The target was a bacterial DUF4926 domain-containing protein, possibly one domain of a longer chain. Its site lay mainly on strands, mixing hydrophobic side chains and exposed backbone with acidic residues.

Target sequence: MAAYRELDTVVLRHDIPAAGLKVGDLGAVVHVYAPEAVEVEFVTASGRTQALLTLPVGDVRPVRDNDLLAVRSTAPVQGAA

Starting antibody Fv: VH: EVQLLESGGDLIQPGGSLRLSCAASGVTLSSNPMSWVRQAPGKGLEWVSIIYVKGKIAYADSVKGRFTISRDNSKNTLYLQMHSLRAEDTAVYYCARISQTYGLDVWGKGTTVTVSS VL: DIVMTQSPSFLSASVGDRVTITCRASQGIKNMLAWYQQKPGKAPKLLIQAASTLHSGVPSRFSGSGSGTEFTLTISSLQPEDFATYYCQQAFSYPRTFGQGTKVEIK

Computed backbone of the complex, before any changes:
């Protein structure tokens, strides 16, 4: 089981549609609820917080040496649209 | 024994400013995420702000741009600076510690802010 | 924002009764749910965290269950000191949100 620390970069393993997040999205650990969960901030490229979530450690993985970054644009945020 | 003690609540006119303080003992604020939560008279609880150990901050939309959370590690004290106060900011304000299992496990006694003409 | 809905909003019960309070989340929050007790003029006190983990010093008559969107707080035998307002709170996402509260009063 991976041991996470604050400021670690993690990769989302499952979609979270309510937050506009998809598998592969990167986040930063802002807090560790050891041993079972981390709190993760997902930011857009401009620095706006997309989501700040408490996730079980199984919902994320560490970055790998062979991960290549790509840009994914989110849909514009619409209320019930 | 962990204790949190808020102060700085007052009666103030709309548009005014206040600074709330939360003095901690038995816990080091720089090692724990800390939050402000408020409760309007006769109403439920509303999260206001959080500051994390490494200094990341978040606010409720209703207070963004008007409230600033901060801490002074040398005084082991958390602050909430409030500007442009409105009637809807009237509440008891609590500081609270976030536990390792997500709950708010230590709460202060609260300090009352009344915004009235 | 995740809306937390408690049921019932008000409950009248006698000492010794088994009391059940329900909390429903508008979307899945896994087990990231806390329960608080609040007496008039006092700060809330944590009872249950992570849906079912009893906080230190809380009597064993309190228990919590549920995951996903449905959660329950149970008091197995109500005591005089348990008459209070109870709140659930999701700890899955920001903003953290609370249920509207359930007031438990003496019948």
């Amino acid at each position: 089981m991976a041991a996470y620390r604050e400021l670690d970069t993690v990769v989302l393993r499952h979609d979270i549609p309510a937050a506009g997040l998809k598998v592969g999205d990167l986040g930063a650990v802002v807090h560790v609820y050891a041993p079972e969960a981390v709190e993760v901030e997902f930011v857009t490229a401009s620095g706006r917080t997309q989501a700040l979530l408490t996730l079980p450690v199984g919902d994320v993985r560490p970055v790998r040496d062979n991960d290549l970054l790509a840009v994914r644009s989110t849909a514009p945020v619409q209320g019930a649209a | 024994e962990v204790q949190l003690l808020e102060s700085g609540g007052d009666l103030i006119q709309p548009g005014g400013s206040l600074r709330l303080s939360c003095a901690a003992s038995g816990v080091t604020l720089s090692s724990n995420p800390m939050s402000w939560v408020r409760q309007a008279p006769g109403k439920g609880l509303e999260w206001v702000s959080i500051i994390y150990v490494k200094g990341k901050i978040a606010y409720a939309d209703s207070v963004k741009g008007r409230f600033t959370i901060s801490r002074d590690n040398s005084k082991n004290t958390l602050y909430l600076q409030m500007h442009s106060l409105r009637a809807e900011d009237t509440a008891v304000y609590y500081c609270a510690r976030i536990s390792q299992t997500y709950g708010l496990d230590v709460w202060g006694k609260g300090t009352t802010v009344t915004v009235s003409s | 924002d995740i809306v937390m809905t408690q049921s019932p909003s008000f409950l009248s019960a006698s000492v010794g009764d088994r009391v059940t309070i329900t909390c429903r989340a508008s979307q899945g929050i896994k087990n990231m749910l806390a329960w608080y007790q609040q007496k008039p003029g006092k700060a809330p006190k944590l009872l249950i965290q992570a849906a079912s983990t009893l906080h230190s010093g809380v009597p064993s008559r309190f228990s919590g269950s549920g995951s996903g969107t449905e959660f329950t707080l149970t008091i197995s035998s109500l005591q005089p000191e348990d008459f209070a307002t109870y709140y659930c709170q999701q700890a899955f996402s920001y903003p953290r949100t609370f249920g509207q509260g359930t007031k438990v009063e003496i019948k």

Numbering is sequential along each chain, not by an antibody scheme. All structures and effects on binding came from computation, not experiment. The parent sequence means the best design going into a trial.

Trial 1 combined heavy Y52F and S99E with light M32S and F92L. In simulations, the variant was predicted to bind far less favorably than the parent sequence. No reliable pose emerged. Heavy Y52F removed the hydroxyl that hydrogen-bonded to target E39, and light M32S shortened a side chain resting on target T54, L55 and P56; either might have mattered.

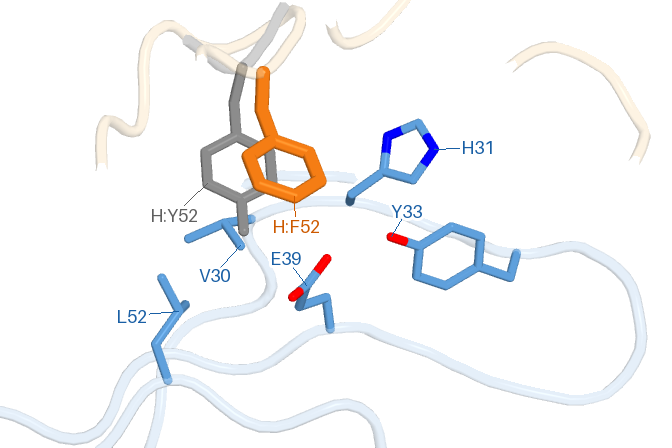
Heavy Y52F overlaid on the parent pose near target V30, H31, E39 and L52, with the old side chain gray, the new orange and the target blue. Each close-up shows one of several predicted models, with close polar atoms joined by dashes; the text goes by what most predictions agree on, which may be fewer bonds.

Trial 2 paired heavy Y102V with light S93R. Predicted affinity declined sharply. The variant could not be placed confidently. Valine probably could not cover target Y33, A37 and T54 as heavy Y102 had, though the bulky light R93 may also have interfered.

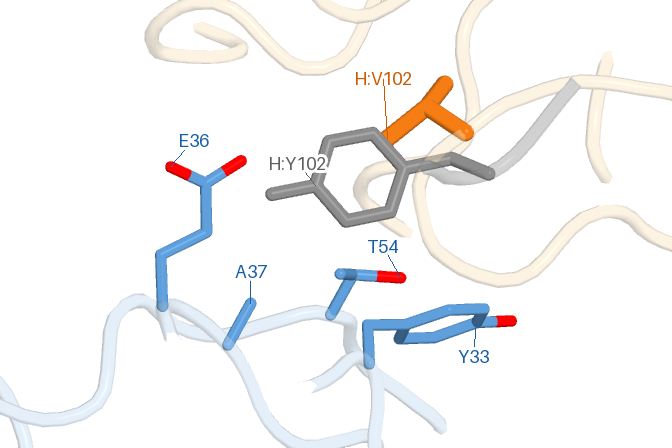
Heavy Y102V overlaid on the parent pose near target Y33, A37 and T54.

Trial 3 made light K30Y. The modelled complex was much tighter, and the variant became the parent sequence. Tyrosine kept the packing on target P56 and replaced the salt bridge to target D59 with a hydrogen bond, while light F92 gained contact with target L53. A rigid ring may suit proline better than a flexible lysine does.

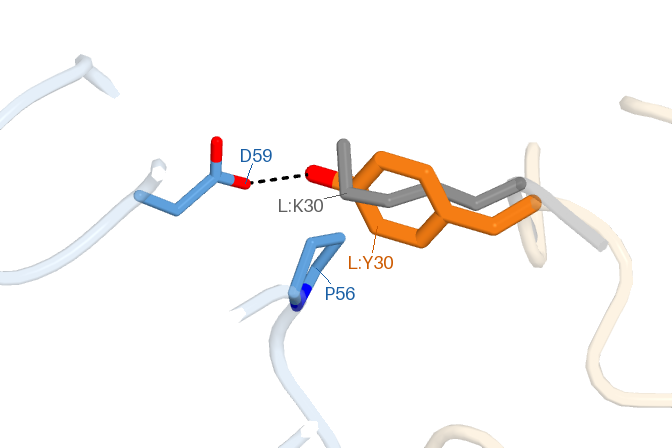
Light K30Y beside target P56 and D59.

Trial 4 tried heavy K54S with light Y94V; binding dropped steeply, per the model. Heavy K54 had rested on target E6, and light Y94 had met target L52 through both packing and a backbone hydrogen bond. Without a dependable pose, the cause remained unclear.

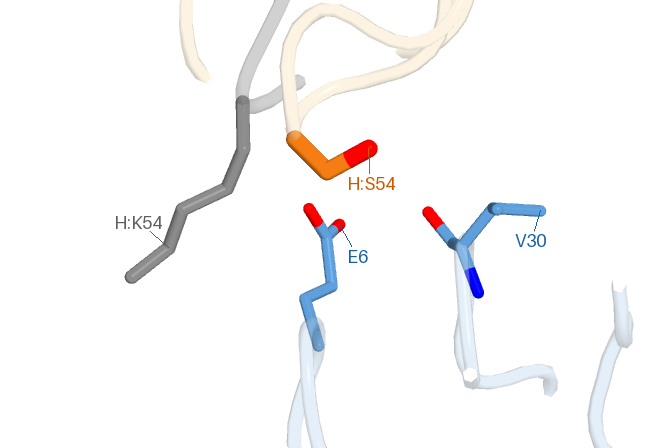
Heavy K54S overlaid on the parent pose near target E6 and V30.

Trial 5 made heavy Q100K. The variant was predicted to bind about as favorably as the parent sequence and was not kept. Both side chains only grazed the target around Y33 and A34, which probably left little to gain or lose.

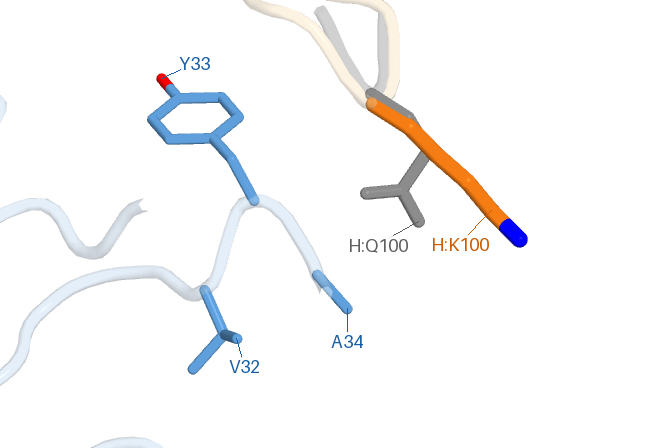
Heavy Q100K beside target V32, Y33 and A34.

Trial 6 paired heavy Y102N with light M32L. Computed affinity declined. Asparagine hydrogen-bonded to target Y33 but no longer covered A37 or T54, and leucine touched target T54 without reaching L55 or P56. The new polar contact apparently did not repay the lost packing.

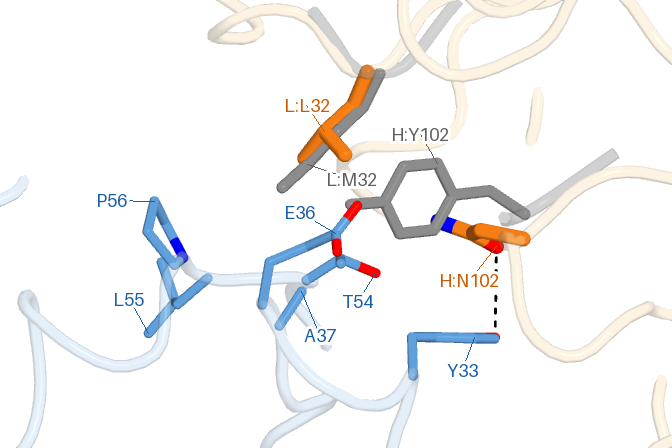
Heavy Y102N and light M32L near target Y33, A37, T54, L55 and P56.

Trial 7 combined heavy Y52Q and light Y30D. The complex was predicted to be much looser. Glutamine kept the hydrogen bond to target E39 but lost packing on V30, E39 and L52. Aspartate put a negative charge beside target D59, where repulsion was likely. Heavy Y102 also came away from target A37 and T54.

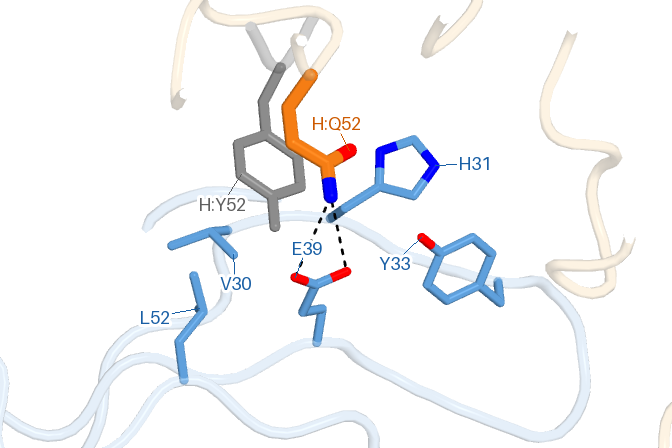
Heavy Y52Q among target V30, H31, E39 and L52.

Trial 8 tried light S93D alone; modelled binding fell heavily. No trustworthy pose was found. Serine had only brushed target L52 and L53, so its contacts did not explain the loss.

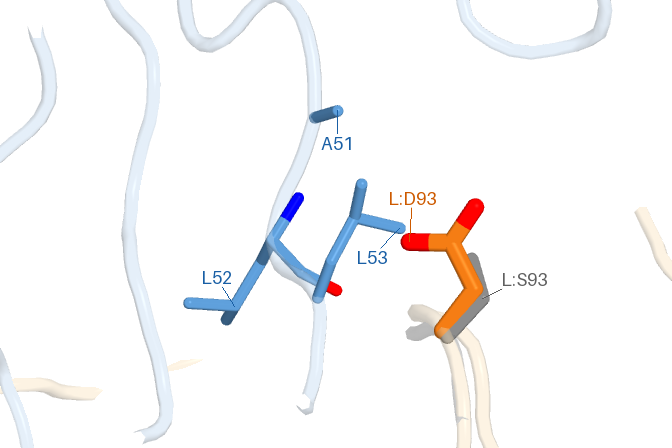
Light S93D overlaid on the parent pose near target L52 and L53.

Trial 9 combined heavy Y52S and Y102E. Simulations predicted that the variant would bind far less favorably. Its placement was uncertain, plausibly because the rings covering target H31 and Y33 were both gone and a carboxylate had been added to an acidic neighborhood.

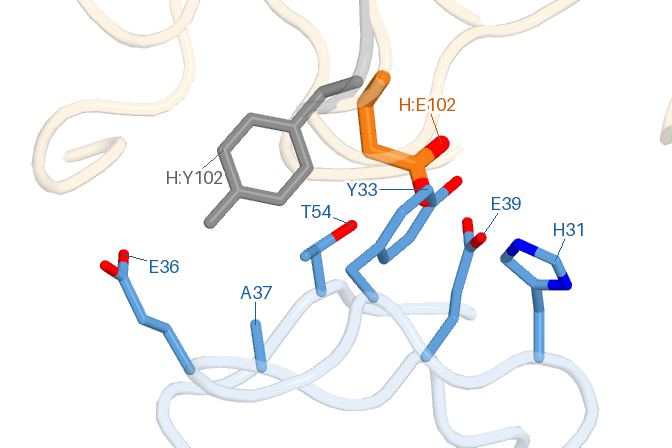
Heavy Y102E overlaid on the parent pose near target Y33, E36, E39 and T54.

Trial 10 made heavy V53I and Y102D with light M32D and Y94K. Predicted affinity showed a large decline. The pose was again unreliable. Charged residues had replaced side chains that packed against target Y33 and the L52–P56 strand, where burying a charge would probably be costly.

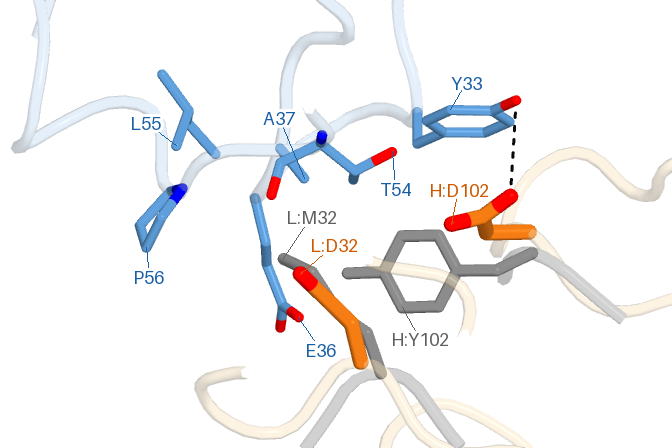
Heavy Y102D and light M32D near target Y33, T54, L55 and P56.

Trial 11 combined light M32Y, F92L, S93D and Y94D. The computed complex was far weaker. The model settled on no convincing arrangement. Every mutation faced the target's L52–P56 strand, and although S93D alone had sufficed for a large loss, the others could have contributed.

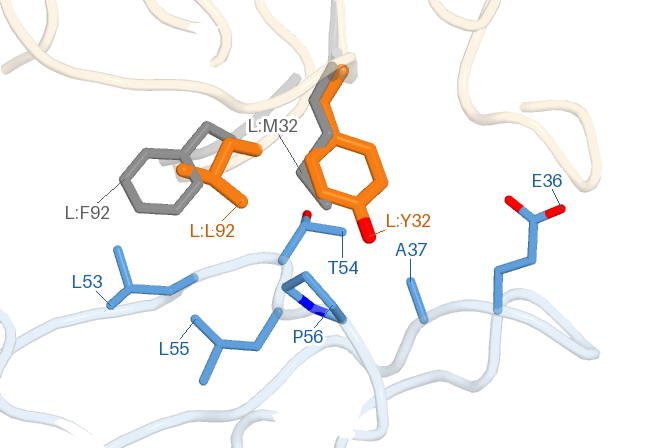
Light M32Y and F92L overlaid on the parent pose near target L53, T54, L55 and P56.

Trial 12 tried heavy P33K and K54S with light M32F and F92Y; binding rose, per the model, and this became the parent sequence. Heavy K33 stayed against target H31 while adding a hydrogen bond to Y33 and a salt bridge to E39. Light F32 extended the methionine's coverage to target A37, and light Y92 kept its contact with target L53 and backbone bond to T54. Heavy S54 lost touch with the target, suggesting that the E6 contact was dispensable. Added charge pairing and packing could explain the gain, but no mutation was isolated.

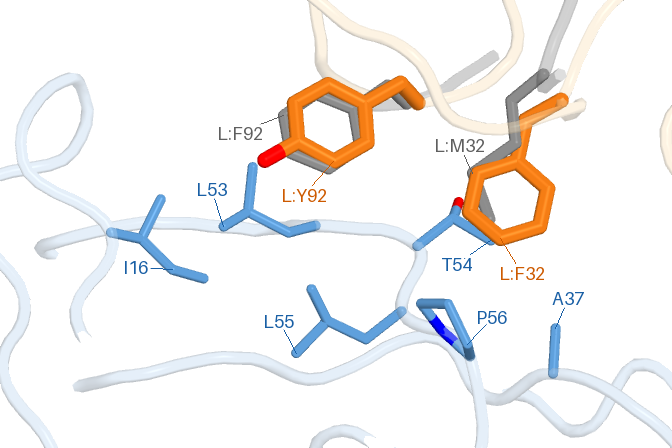
Light M32F and F92Y near target A37, L53, T54, L55 and P56.

Trial 13 combined heavy S99M with light F32L, A91Q and Y92V. The variant was computed to bind much less favorably. Light L32 reached only target T54, and light V92 lost target L53. The backbone bonds from light 91 and 92 to target T54 survived, suggesting that they could not compensate for thinner packing.

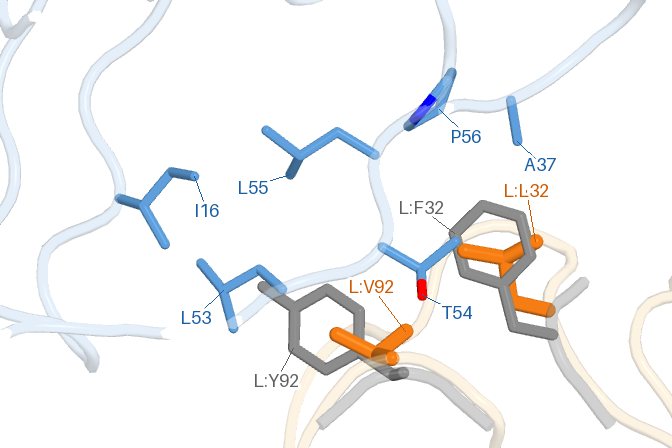
Light Y92V and F32L near target A37, L53, T54, L55 and P56.

Trial 14 paired heavy K33Q with light Y92H. Modelled affinity declined. Glutamine hydrogen-bonded to target H31 and Y33 but gave up the E39 salt bridge. Histidine kept contact with target L53 and added a hydrogen bond to the T54 backbone. The lost charge pair was a plausible cause, though not separately tested.

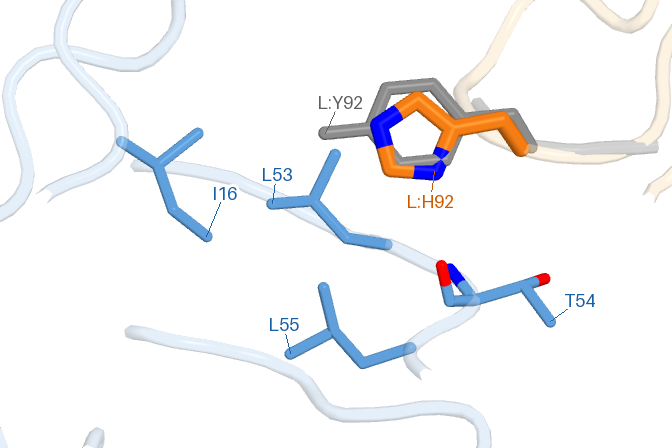
Light Y92H beside target L53 and T54.

Trial 15 made heavy Y52T. The complex was predicted to bind less tightly. Threonine scarcely reached target V30 and E39, whereas tyrosine had packed on both, along with H31 and L52. Light Y94 took up a hydrogen bond to target E39, apparently too little to replace the ring.

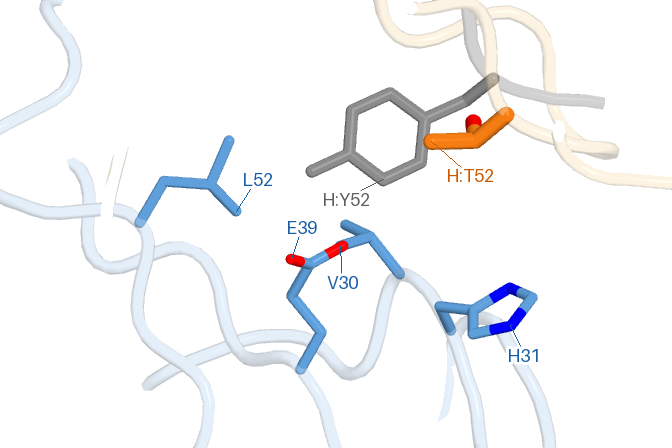
Heavy Y52T among target V30, H31, E39 and L52.

Trial 16 tried heavy V53P with light S93D; computed binding rose, and the pair entered the parent sequence. Light D93 now packed on target L53, while heavy 53 had no stable target contact before or after. The contacts did not explain the contrast with trial 8. Proline may have reshaped its loop, or the mutations from trial 12 may have accommodated the aspartate.

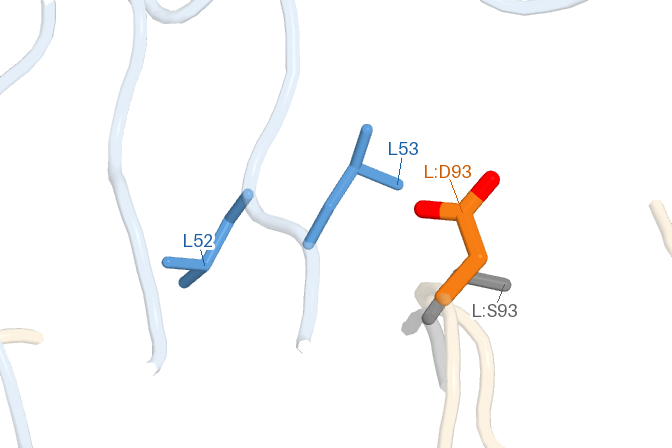
Light S93D beside target L52 and L53.

Trial 17 made light Y92M. In simulations, the variant was predicted to bind less favorably than the parent sequence. The backbone bond to target T54 persisted but packing on L53 disappeared, suggesting that the ring itself contributed.

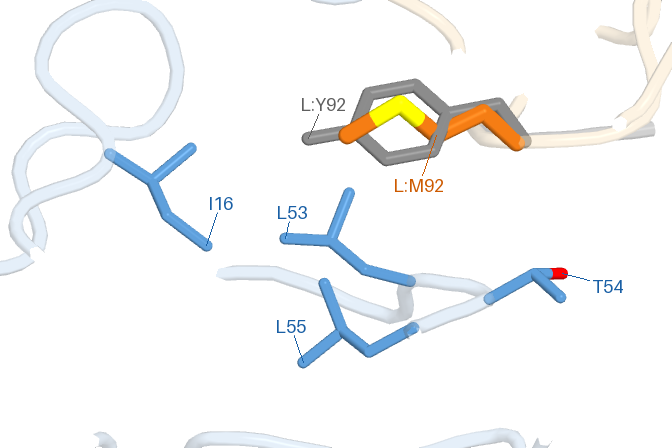
Light Y92M beside target L53 and T54.

The best design was that of trial 16, predicted to bind far better than the start, with a confidently modelled interface. It carried heavy P33K, V53P and K54S, and light K30Y, M32F, F92Y and S93D.

Final sequence: VH: EVQLLESGGDLIQPGGSLRLSCAASGVTLSSNKMSWVRQAPGKGLEWVSIIYPSGKIAYADSVKGRFTISRDNSKNTLYLQMHSLRAEDTAVYYCARISQTYGLDVWGKGTTVTVSS VL: DIVMTQSPSFLSASVGDRVTITCRASQGIYNFLAWYQQKPGKAPKLLIQAASTLHSGVPSRFSGSGSGTEFTLTISSLQPEDFATYYCQQAYDYPRTFGQGTKVEIK

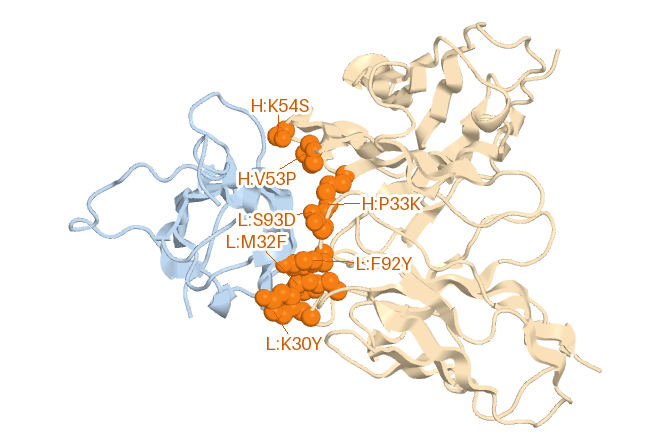
The final complex, with the target pale blue, the binder pale orange and side chains changed from the start as orange spheres.

Overall, the predictions favored aromatic coverage of the target's L52–P56 strand: light Y30 on P56 with a hydrogen bond to D59, light F32 across T54–P56, light Y92 on L53 and light Y94 on L52. Backbone bonds from light 91 and 92 held target T54. On the heavy side, they favored Y52 hydrogen-bonding to target E39 and Y102 covering target Y33, A37 and T54. Positive side chains suited the target's glutamates, with heavy K33 and light R96 at E39 and heavy K56 at E41.

The predictions disfavored replacing these rings with smaller or aliphatic side chains, most directly at heavy 52 and light 92; elsewhere that evidence came from combined mutations. An acid beside target D59 also looked unfavorable. Aspartate at light 93 depended on the rest of the sequence and would need rechecking in any new design.